# Reading substitutions in a minibinder against CcmA

A methionine sits on a loop between two strands of the target, just ahead of a pair of glycines. This loop and its flanking strands form the binding site on CcmA, a bactofilin-family protein from Weeksellaceae.

Target sequence: MMFNNKTKSTSNGKINNEVITSIIGEDMIITGDITSKTSIRIDGTILGNVNTEKLIVLGEKANVTGNLKSKSIIIYGKLEGNINADEMQLKMTGMVNGDISVKTIEIEMGGKYNGNLMMNDEQREINRGLNSKEDKKPLVSAIN

Starting minibinder, 85 residues: SRRFDFSQLIMPIDTDVEDAAAPLRSFFDAFREAFGGKVDPRLEEALRRAEASDKPATIRLERTSATTFILRINDEEFTFTGKAQ

The two are predicted to dock like this:
């Protein structure tokens, strides 16, 4: 008689995001910049910038002062600073104070945001010539 | 002379309000102003339904090209196309 050896996936304690490779715990206080080629979950305090290539998740207790850059950013906690990403999600518990530059933004109501939202587009440079007149005056040397 | 430039679309947003129903309205006011105050009347109905729901509303905004935006309120989707030049 064969055992049913199928591993039952239990969600107790498991991080729902399989791409997370590093976790900064809630008792951590880091002053300085963090760089990763993958994805980081932050539950602690960061005084500095965070730059990853794939994903940044700020947990509910996270408190970051600085700028975030990644492909994807998910905010449950607090950010004082700017965001640059392809996509971001501001969750019901999240708070962002600063400027956001993204292609896609999703907001769960309850999430708080104060700042300027800029919707990125790869074709911004096509408009470069629309109003490019310069007030050119020759520099006249006042000192001969 | 100034021209509206979708590559430079800036929406000042402040959802830190005293009335919990106002955050959704504040986001839409910023969005409406970015499009010159003209939006699909069905969007106003979608906003009102979202404000009346007992579930938290989800708003998604995506820029798909220099001139095209997709706005989703819960399950309702609206496409906006302007002229960048």
């Amino acid at each position: 008689m064969m055992f049913n050896n199928k591993t039952k996936s239990t969600s107790n304690g498991k991080i729902n995001n399989e791409v997370i490779t590093s976790i900064i715990g809630e008792d951590m206080i880091i002053t300085g910049d963090i760089t990763s080629k993958t994805s980081i979950r932050i539950d602690g305090t960061i005084l500095g910038n965070v730059n990853t290539e794939k994903l940044i998740v700020l947990g509910e207790k996270a408190n970051v002062t600085g700028n975030l850059k990644s492909k994807s950013i998910i905010i449950y906690g607090k950010l004082e600073g700017n965001i640059n990403a392809d996509e971001m999600q501001l969750k019901m518990t999240g708070m962002v104070n600063g400027d956001i530059s993204v292609k896609t933004i999703e907001i769960e109501m309850g999430g708080k945001y104060n700042g300027n939202l800029m919707m990125n587009d790869e074709q911004r440079e096509i408009n470069r010539g629309l109003n490019s007149k310069e007030d050119k005056k020759p520099l006249v040397s006042a000192i001969n | 002379s100034r021209r509206f430039d979708f590559s430079q679309l800036i929406m000042p947003i402040d959802t830190d309000v005293e009335d919990a129903a106002a955050p959704l309205r504040s986001f839409f006011d910023a969005f409406r102003e970015a499009f010159g105050g003209k939006v699909d009347p069905r969007l106003e109905e979608a906003l009102r339904r979202a404000e009346a729901s007992d579930k938290p509303a989800t708003i998604r905004l995506e820029r798909t090209s220099a001139t095209t935006f997709i706005l989703r309120i819960n399950d309702e989707e609206f496409t906006f196309t302007g002229k960048a030049q």

At the start, binder strand 1 pairs with the target stretch from Y113 to L117, and binder strand 2 runs along target K103 to I107. Binder helix 1 rests against target I107 and the loop methionine, M109.

All structures and binding changes here are a computational model's predictions, not measurements. Each round alters the binder and is judged against the reference, the best design so far.

## Round 1

What does I13E+R60Y+E62Y do?

It is predicted to diminish binding sharply. In the reference, binder I13 lies against target Y113 and L117, while binder R60 and E62 both meet target T104. The variant cannot be placed reliably. A charge beside nonpolar side chains may be costly, but the new tyrosines could also be responsible.

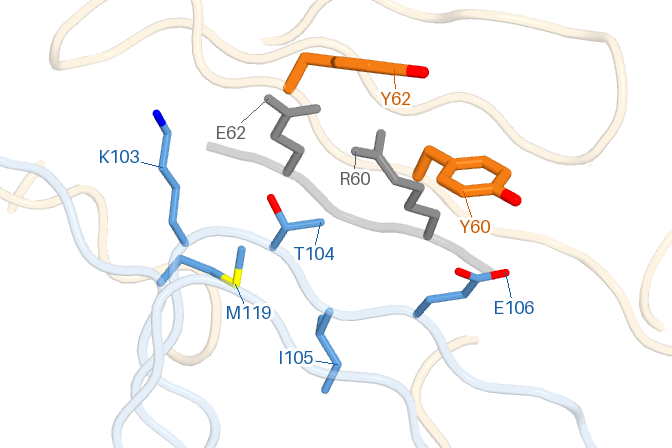
R60Y+E62Y overlaid on the reference pose near target T104 and E106, with old side chains gray, new ones orange and target residues blue. Here and below, any dashes link polar atoms that lie close in one sampled model; the text counts only contacts that most of the models share.

## Round 2

How does I13S+D14S+T58K fare?

This combination is expected to reduce affinity. It replaces binder I13 again, along with D14, which grazes target Y113 and N114, and T58, which leans on target E106. No dependable pose emerges. Lost nonpolar surface at position 13 is one possible cause.

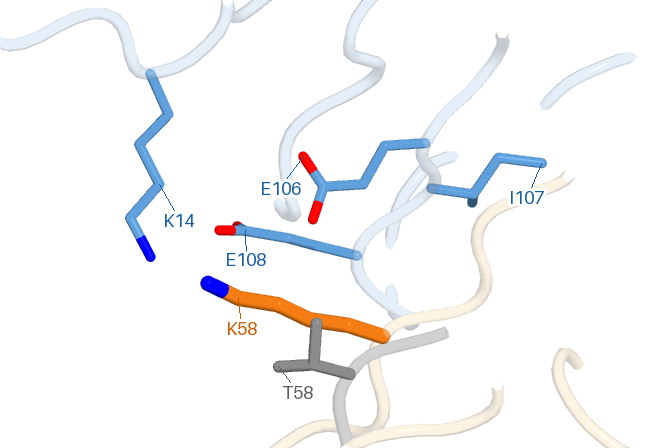
T58K beside target E106, I107 and E108.

## Round 3

What follows from I59N?

A large reduction in affinity is expected. Binder I59, on strand 2, shares backbone hydrogen bonding with target I107 and presses against target M109. With asparagine, the binder's placement becomes uncertain, suggesting that a polar amide suits this greasy patch poorly.

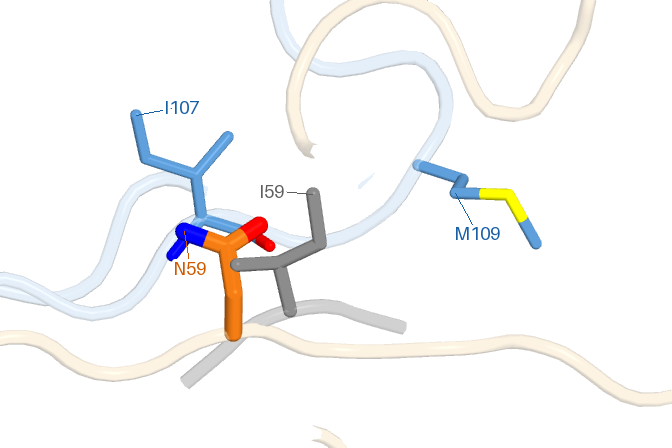
I59N with target I107 and M109.

## Round 4

Does D16M make a difference?

It is predicted to be harmless, with no gain. Binder D16, in a loop, only brushes target K112. The pose shifts and methionine finds no lasting partner, so there seems little contact to lose or gain.

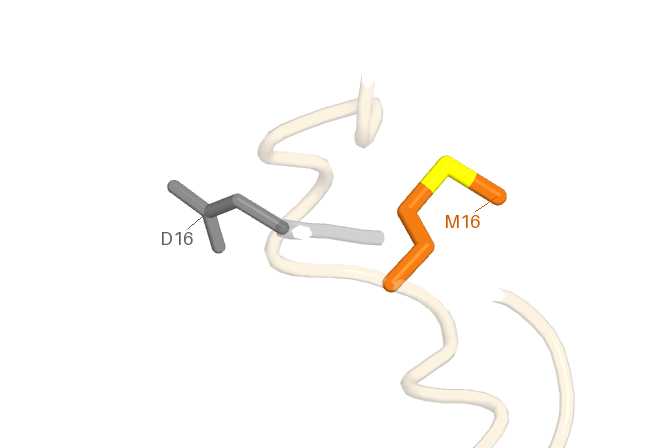
D16M, with the old binder laid onto the new pose and no target residue near enough to draw.

## Round 5

What about I59V?

Affinity is expected to stay about the same. Valine keeps both the backbone pairing with target I107 and the contact with target M109. Set beside round 3, this suggests that nonpolar character matters more here than one methylene group.

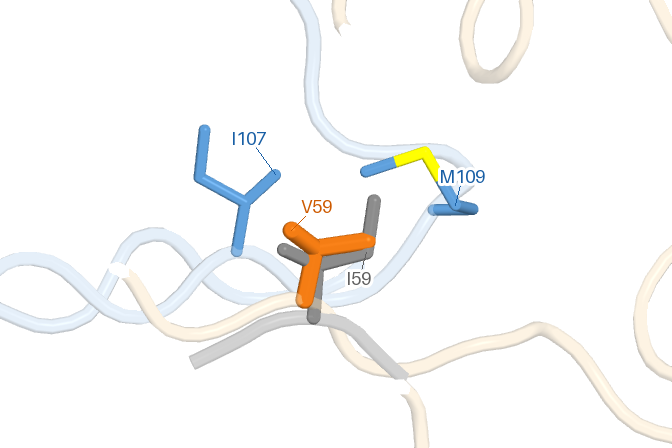
I59V with target I107 and M109.

## Round 6

How does I10Q affect binding?

The substitution is predicted to be harmless. Binder I10, on strand 1, touches target N116 and M118, and glutamine retains the M118 contact. The position appears to accept a polar side chain, but the starting design remains the reference.

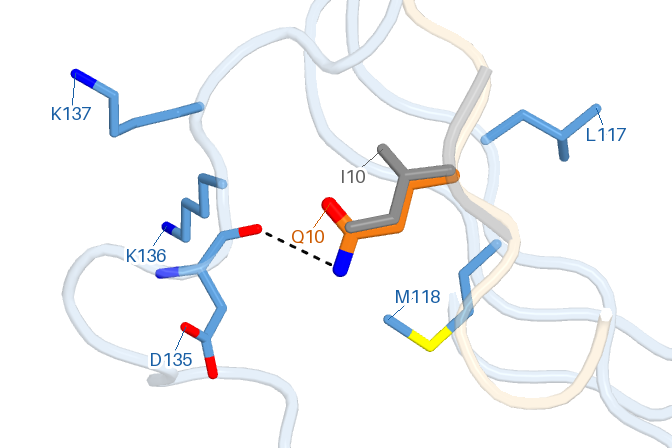
I10Q near target L117 and M118, with the old binder laid onto the new pose.

## Round 7

What happens with E62L?

It is predicted to be very harmful. Binder E62, on strand 2, rests against target T104, whereas the leucine variant has no trustworthy pose. That modest contact does not explain so large a loss.

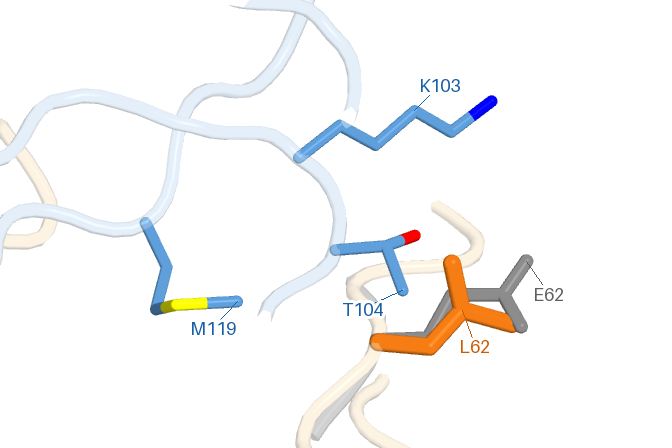
E62L overlaid on the reference pose near target K103, T104 and M119.

## Round 8

Where does I13V+V17L+L47V lead?

It is expected to enhance affinity, and it becomes the reference. The pose shifts, and binder V13 holds none of isoleucine's contacts with target Y113, G115 and L117 steadily. Binder positions 17, in a loop, and 47, in helix 2, lack stable target contacts before and after. The contacts leave the gain unexplained, and no single substitution can claim it.

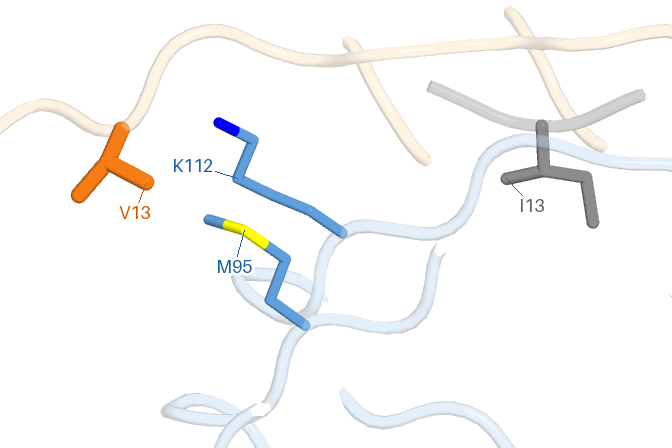
I13V with target M95 and K112, the old binder laid onto the new pose.

## Round 9

What is the effect of Q8W+R63T+S65N?

The trio is predicted to diminish binding greatly. Binder R63, on strand 2, pairs with the backbone of target K103, hydrogen-bonds to that of M119, and lies along M119, N120 and D121. Binder Q8 and S65 hardly engage the target. The variant gives no reliable complex. Threonine's shorter reach is a plausible cause, though it is not tested alone.

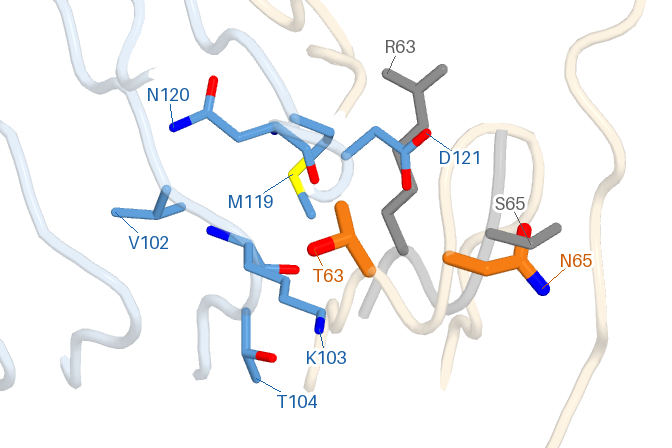
R63T+S65N overlaid on the reference pose near target K103, M119, N120 and D121.

## Round 10

How does P23Q compare with the reference?

It is predicted to boost binding strongly and is carried forward in the new reference. Binder P23, in helix 1, only skims target M109 and G111. Glutamine settles against target G110 and hydrogen-bonds to the backbone of G110 and G111. Glycines leave their backbone accessible, so these bonds probably account for the gain. The pose also shifts, and binder P56 leaves target M92.

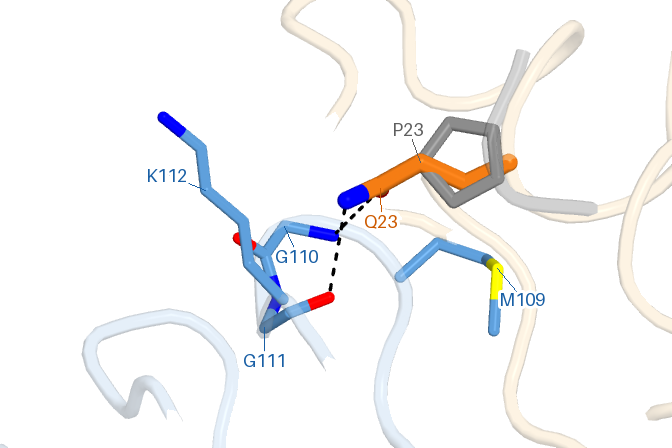
P23Q beside target M109, G110, G111 and K112.

## Round 11

What comes of S7E+I10Y+L61S?

It is expected to reduce affinity steeply. In a shifted pose, binder E7 grazes target R124, and binder Y10 keeps target M118 but not N116. On strand 2, binder S61 preserves backbone pairing with target I105 yet loses leucine's contact with target M119. That lost packing may matter most, although the effects cannot be separated.

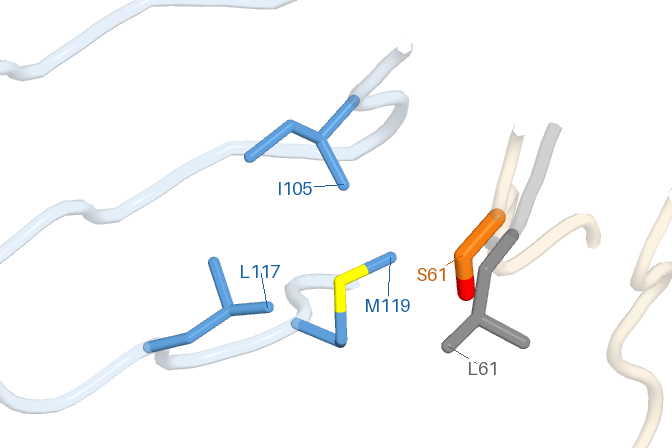
L61S with target I105, L117 and M119.

## Round 12

What does Q23Y do?

It is predicted to be severely harmful. Tyrosine just brushes target M109 and G110, without glutamine's hydrogen bonds. As the pose moves, binder P56 regains target M92, but strand 1 loses its contact with target M118 and its backbone bonds to G115 and L117. The bulky ring seems unable to stand in for the flexible amide.

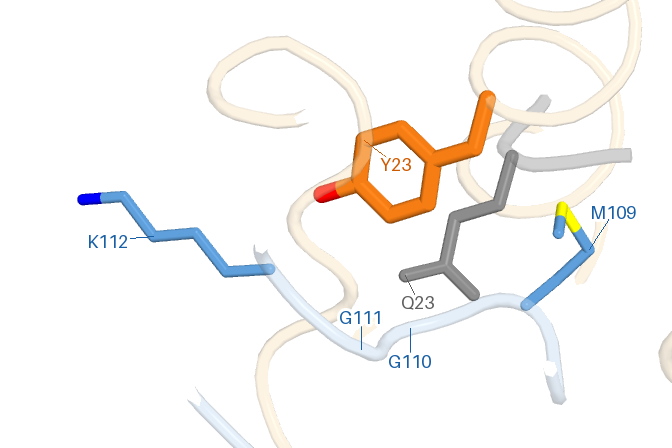
Q23Y beside target M109, G110 and G111.

## Round 13

How does L17W+F27Y+L61R turn out?

It is predicted to diminish binding heavily. In the reference, binder F27 covers target I107 and L117, binder L61 meets target M119, and binder L17 lightly touches target K112. The variant has no convincing placement. Adding a hydroxyl and a charge to nonpolar contacts may be responsible, as may tryptophan's bulk.

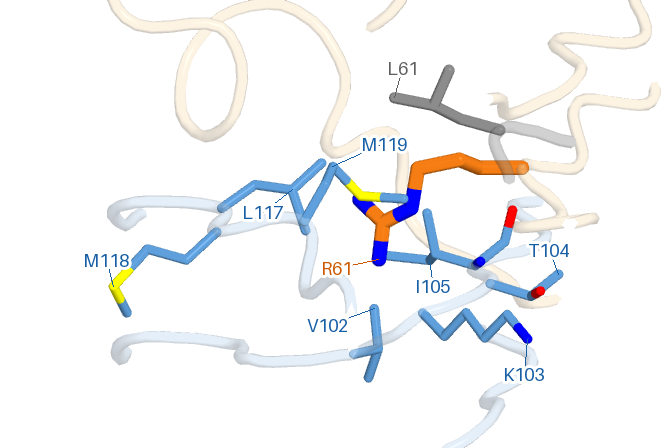
L61R overlaid on the reference pose near target I105, L117 and M119.

## Round 14

And Q23N+L24M+E62V?

These are expected to reduce affinity greatly. Binder M24 and V62 keep the existing contacts with target M109 and T104, respectively, while binder P56 trades target M109 for M92. Binder N23 loses the hydrogen bonds to the target glycines. Asparagine may be too short, but round 7 makes position 62 a suspect too.

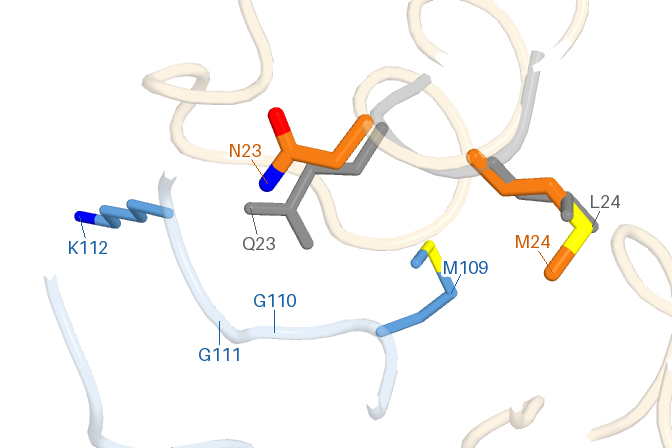
Q23N+L24M beside target M109, G110 and G111.

## Round 15

What changes with T58I?

It is predicted to be harmless, and the reference stands. On strand 2, isoleucine keeps threonine's contact with target E106 and also reaches target E108. Extra nonpolar contact with a charged side chain apparently earns little.

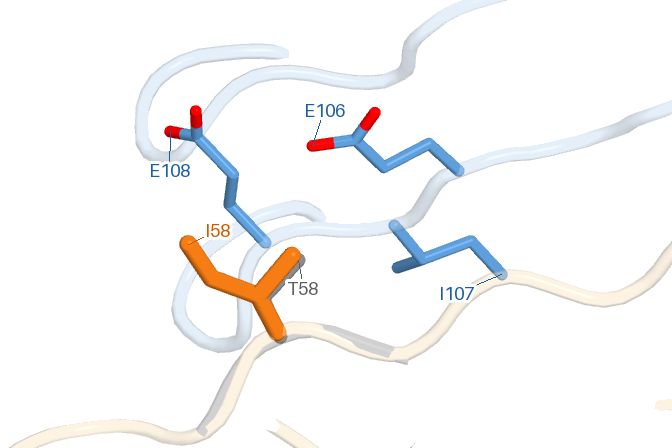
T58I near target E106 and E108, with the old binder laid onto the new pose.

## Round 16

How does I10M+D14H+L61N fare?

It is predicted to be highly harmful. Binder I10 and D14 lie along target N116 and N114, respectively, and binder L61 rests on target M119. The variant cannot be positioned with confidence. Every polar replacement of L61 so far accompanies a large loss, which hints at a need for nonpolar packing, though none is isolated.

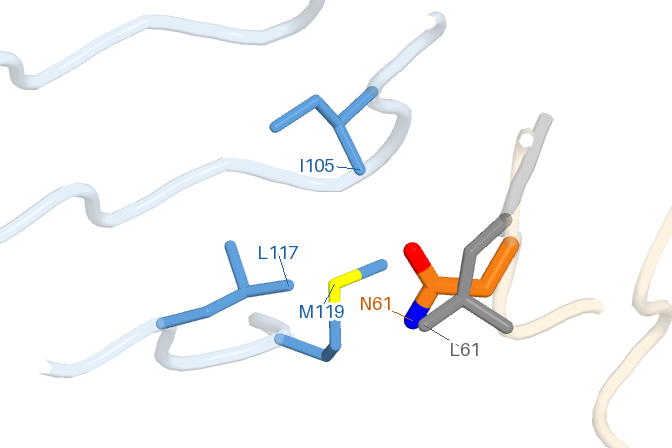
L61N overlaid on the reference pose near target I105, L117 and M119.

## Round 17

What results from M11R?

A sharp reduction in affinity is expected. Binder M11, on strand 1, engages target L117 through both backbone pairing and packing, whereas arginine merely grazes target K112. The interface rearranges: binder I10 moves from target N116 and M118 to Y113, which binder V13 leaves, and binder R3 and F6 reach target M118 and L117. The charge probably fits poorly against leucine.

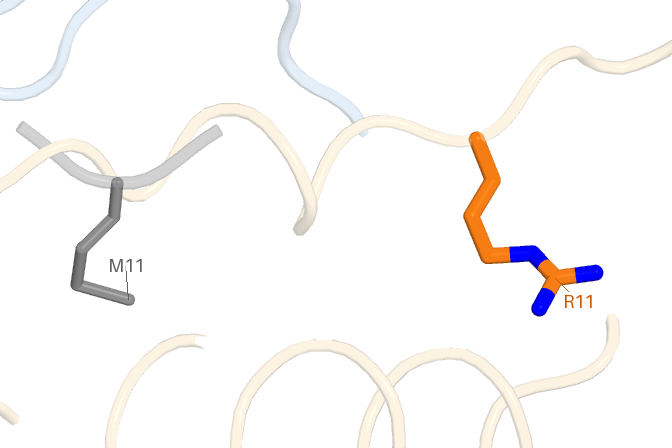
M11R, with the old binder laid onto the new pose and no target residue near enough to draw.

## Round 18

What does M11V do?

It is predicted to diminish binding, though less than arginine. Valine preserves the backbone pairing with target L117 but no longer packs against it. Being nonpolar seems insufficient here without methionine's reach.

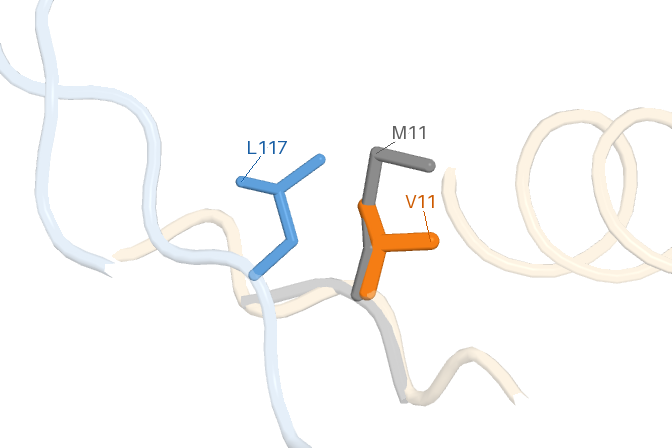
M11V with target L117.

## What this target wants from a binder

The best design comes from round 10 and carries I13V+V17L+P23Q+L47V. Together, these substitutions are expected to enhance affinity greatly over the start, and the interface is predicted with confidence.

Final sequence: SRRFDFSQLIMPVDTDLEDAAAQLRSFFDAFREAFGGKVDPRLEEAVRRAEASDKPATIRLERTSATTFILRINDEEFTFTGKAQ

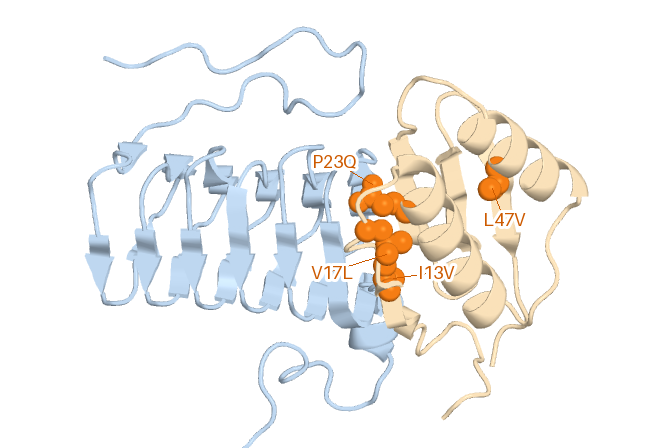
The whole final complex, with the target pale blue, the binder pale orange and side chains that differ from the start as orange spheres.

The predictions favor a binder that pairs its backbone with both target strands and covers their nonpolar side chains. That means a long nonpolar residue at binder position 11 against target L117, and isoleucine or valine at 59 against target M109. Evidence from combined substitutions also supports keeping binder V13 by target Y113, binder F27 by target I107 and L117, and binder L61 and R63 by target M119.

At binder position 23, the predictions favor glutamine, whose amide reaches the backbone of target G110 and G111. They also prefer glutamate to leucine at 62, for reasons that remain unclear. Binder positions 10, 16 and 58 each tolerate the substitution tried there alone.

The changes to avoid, on these predictions, are arginine or a short side chain at binder position 11, polar residues at 59 and probably 61, and anything at 23 that gives up the hydrogen bonds to the target's glycine loop.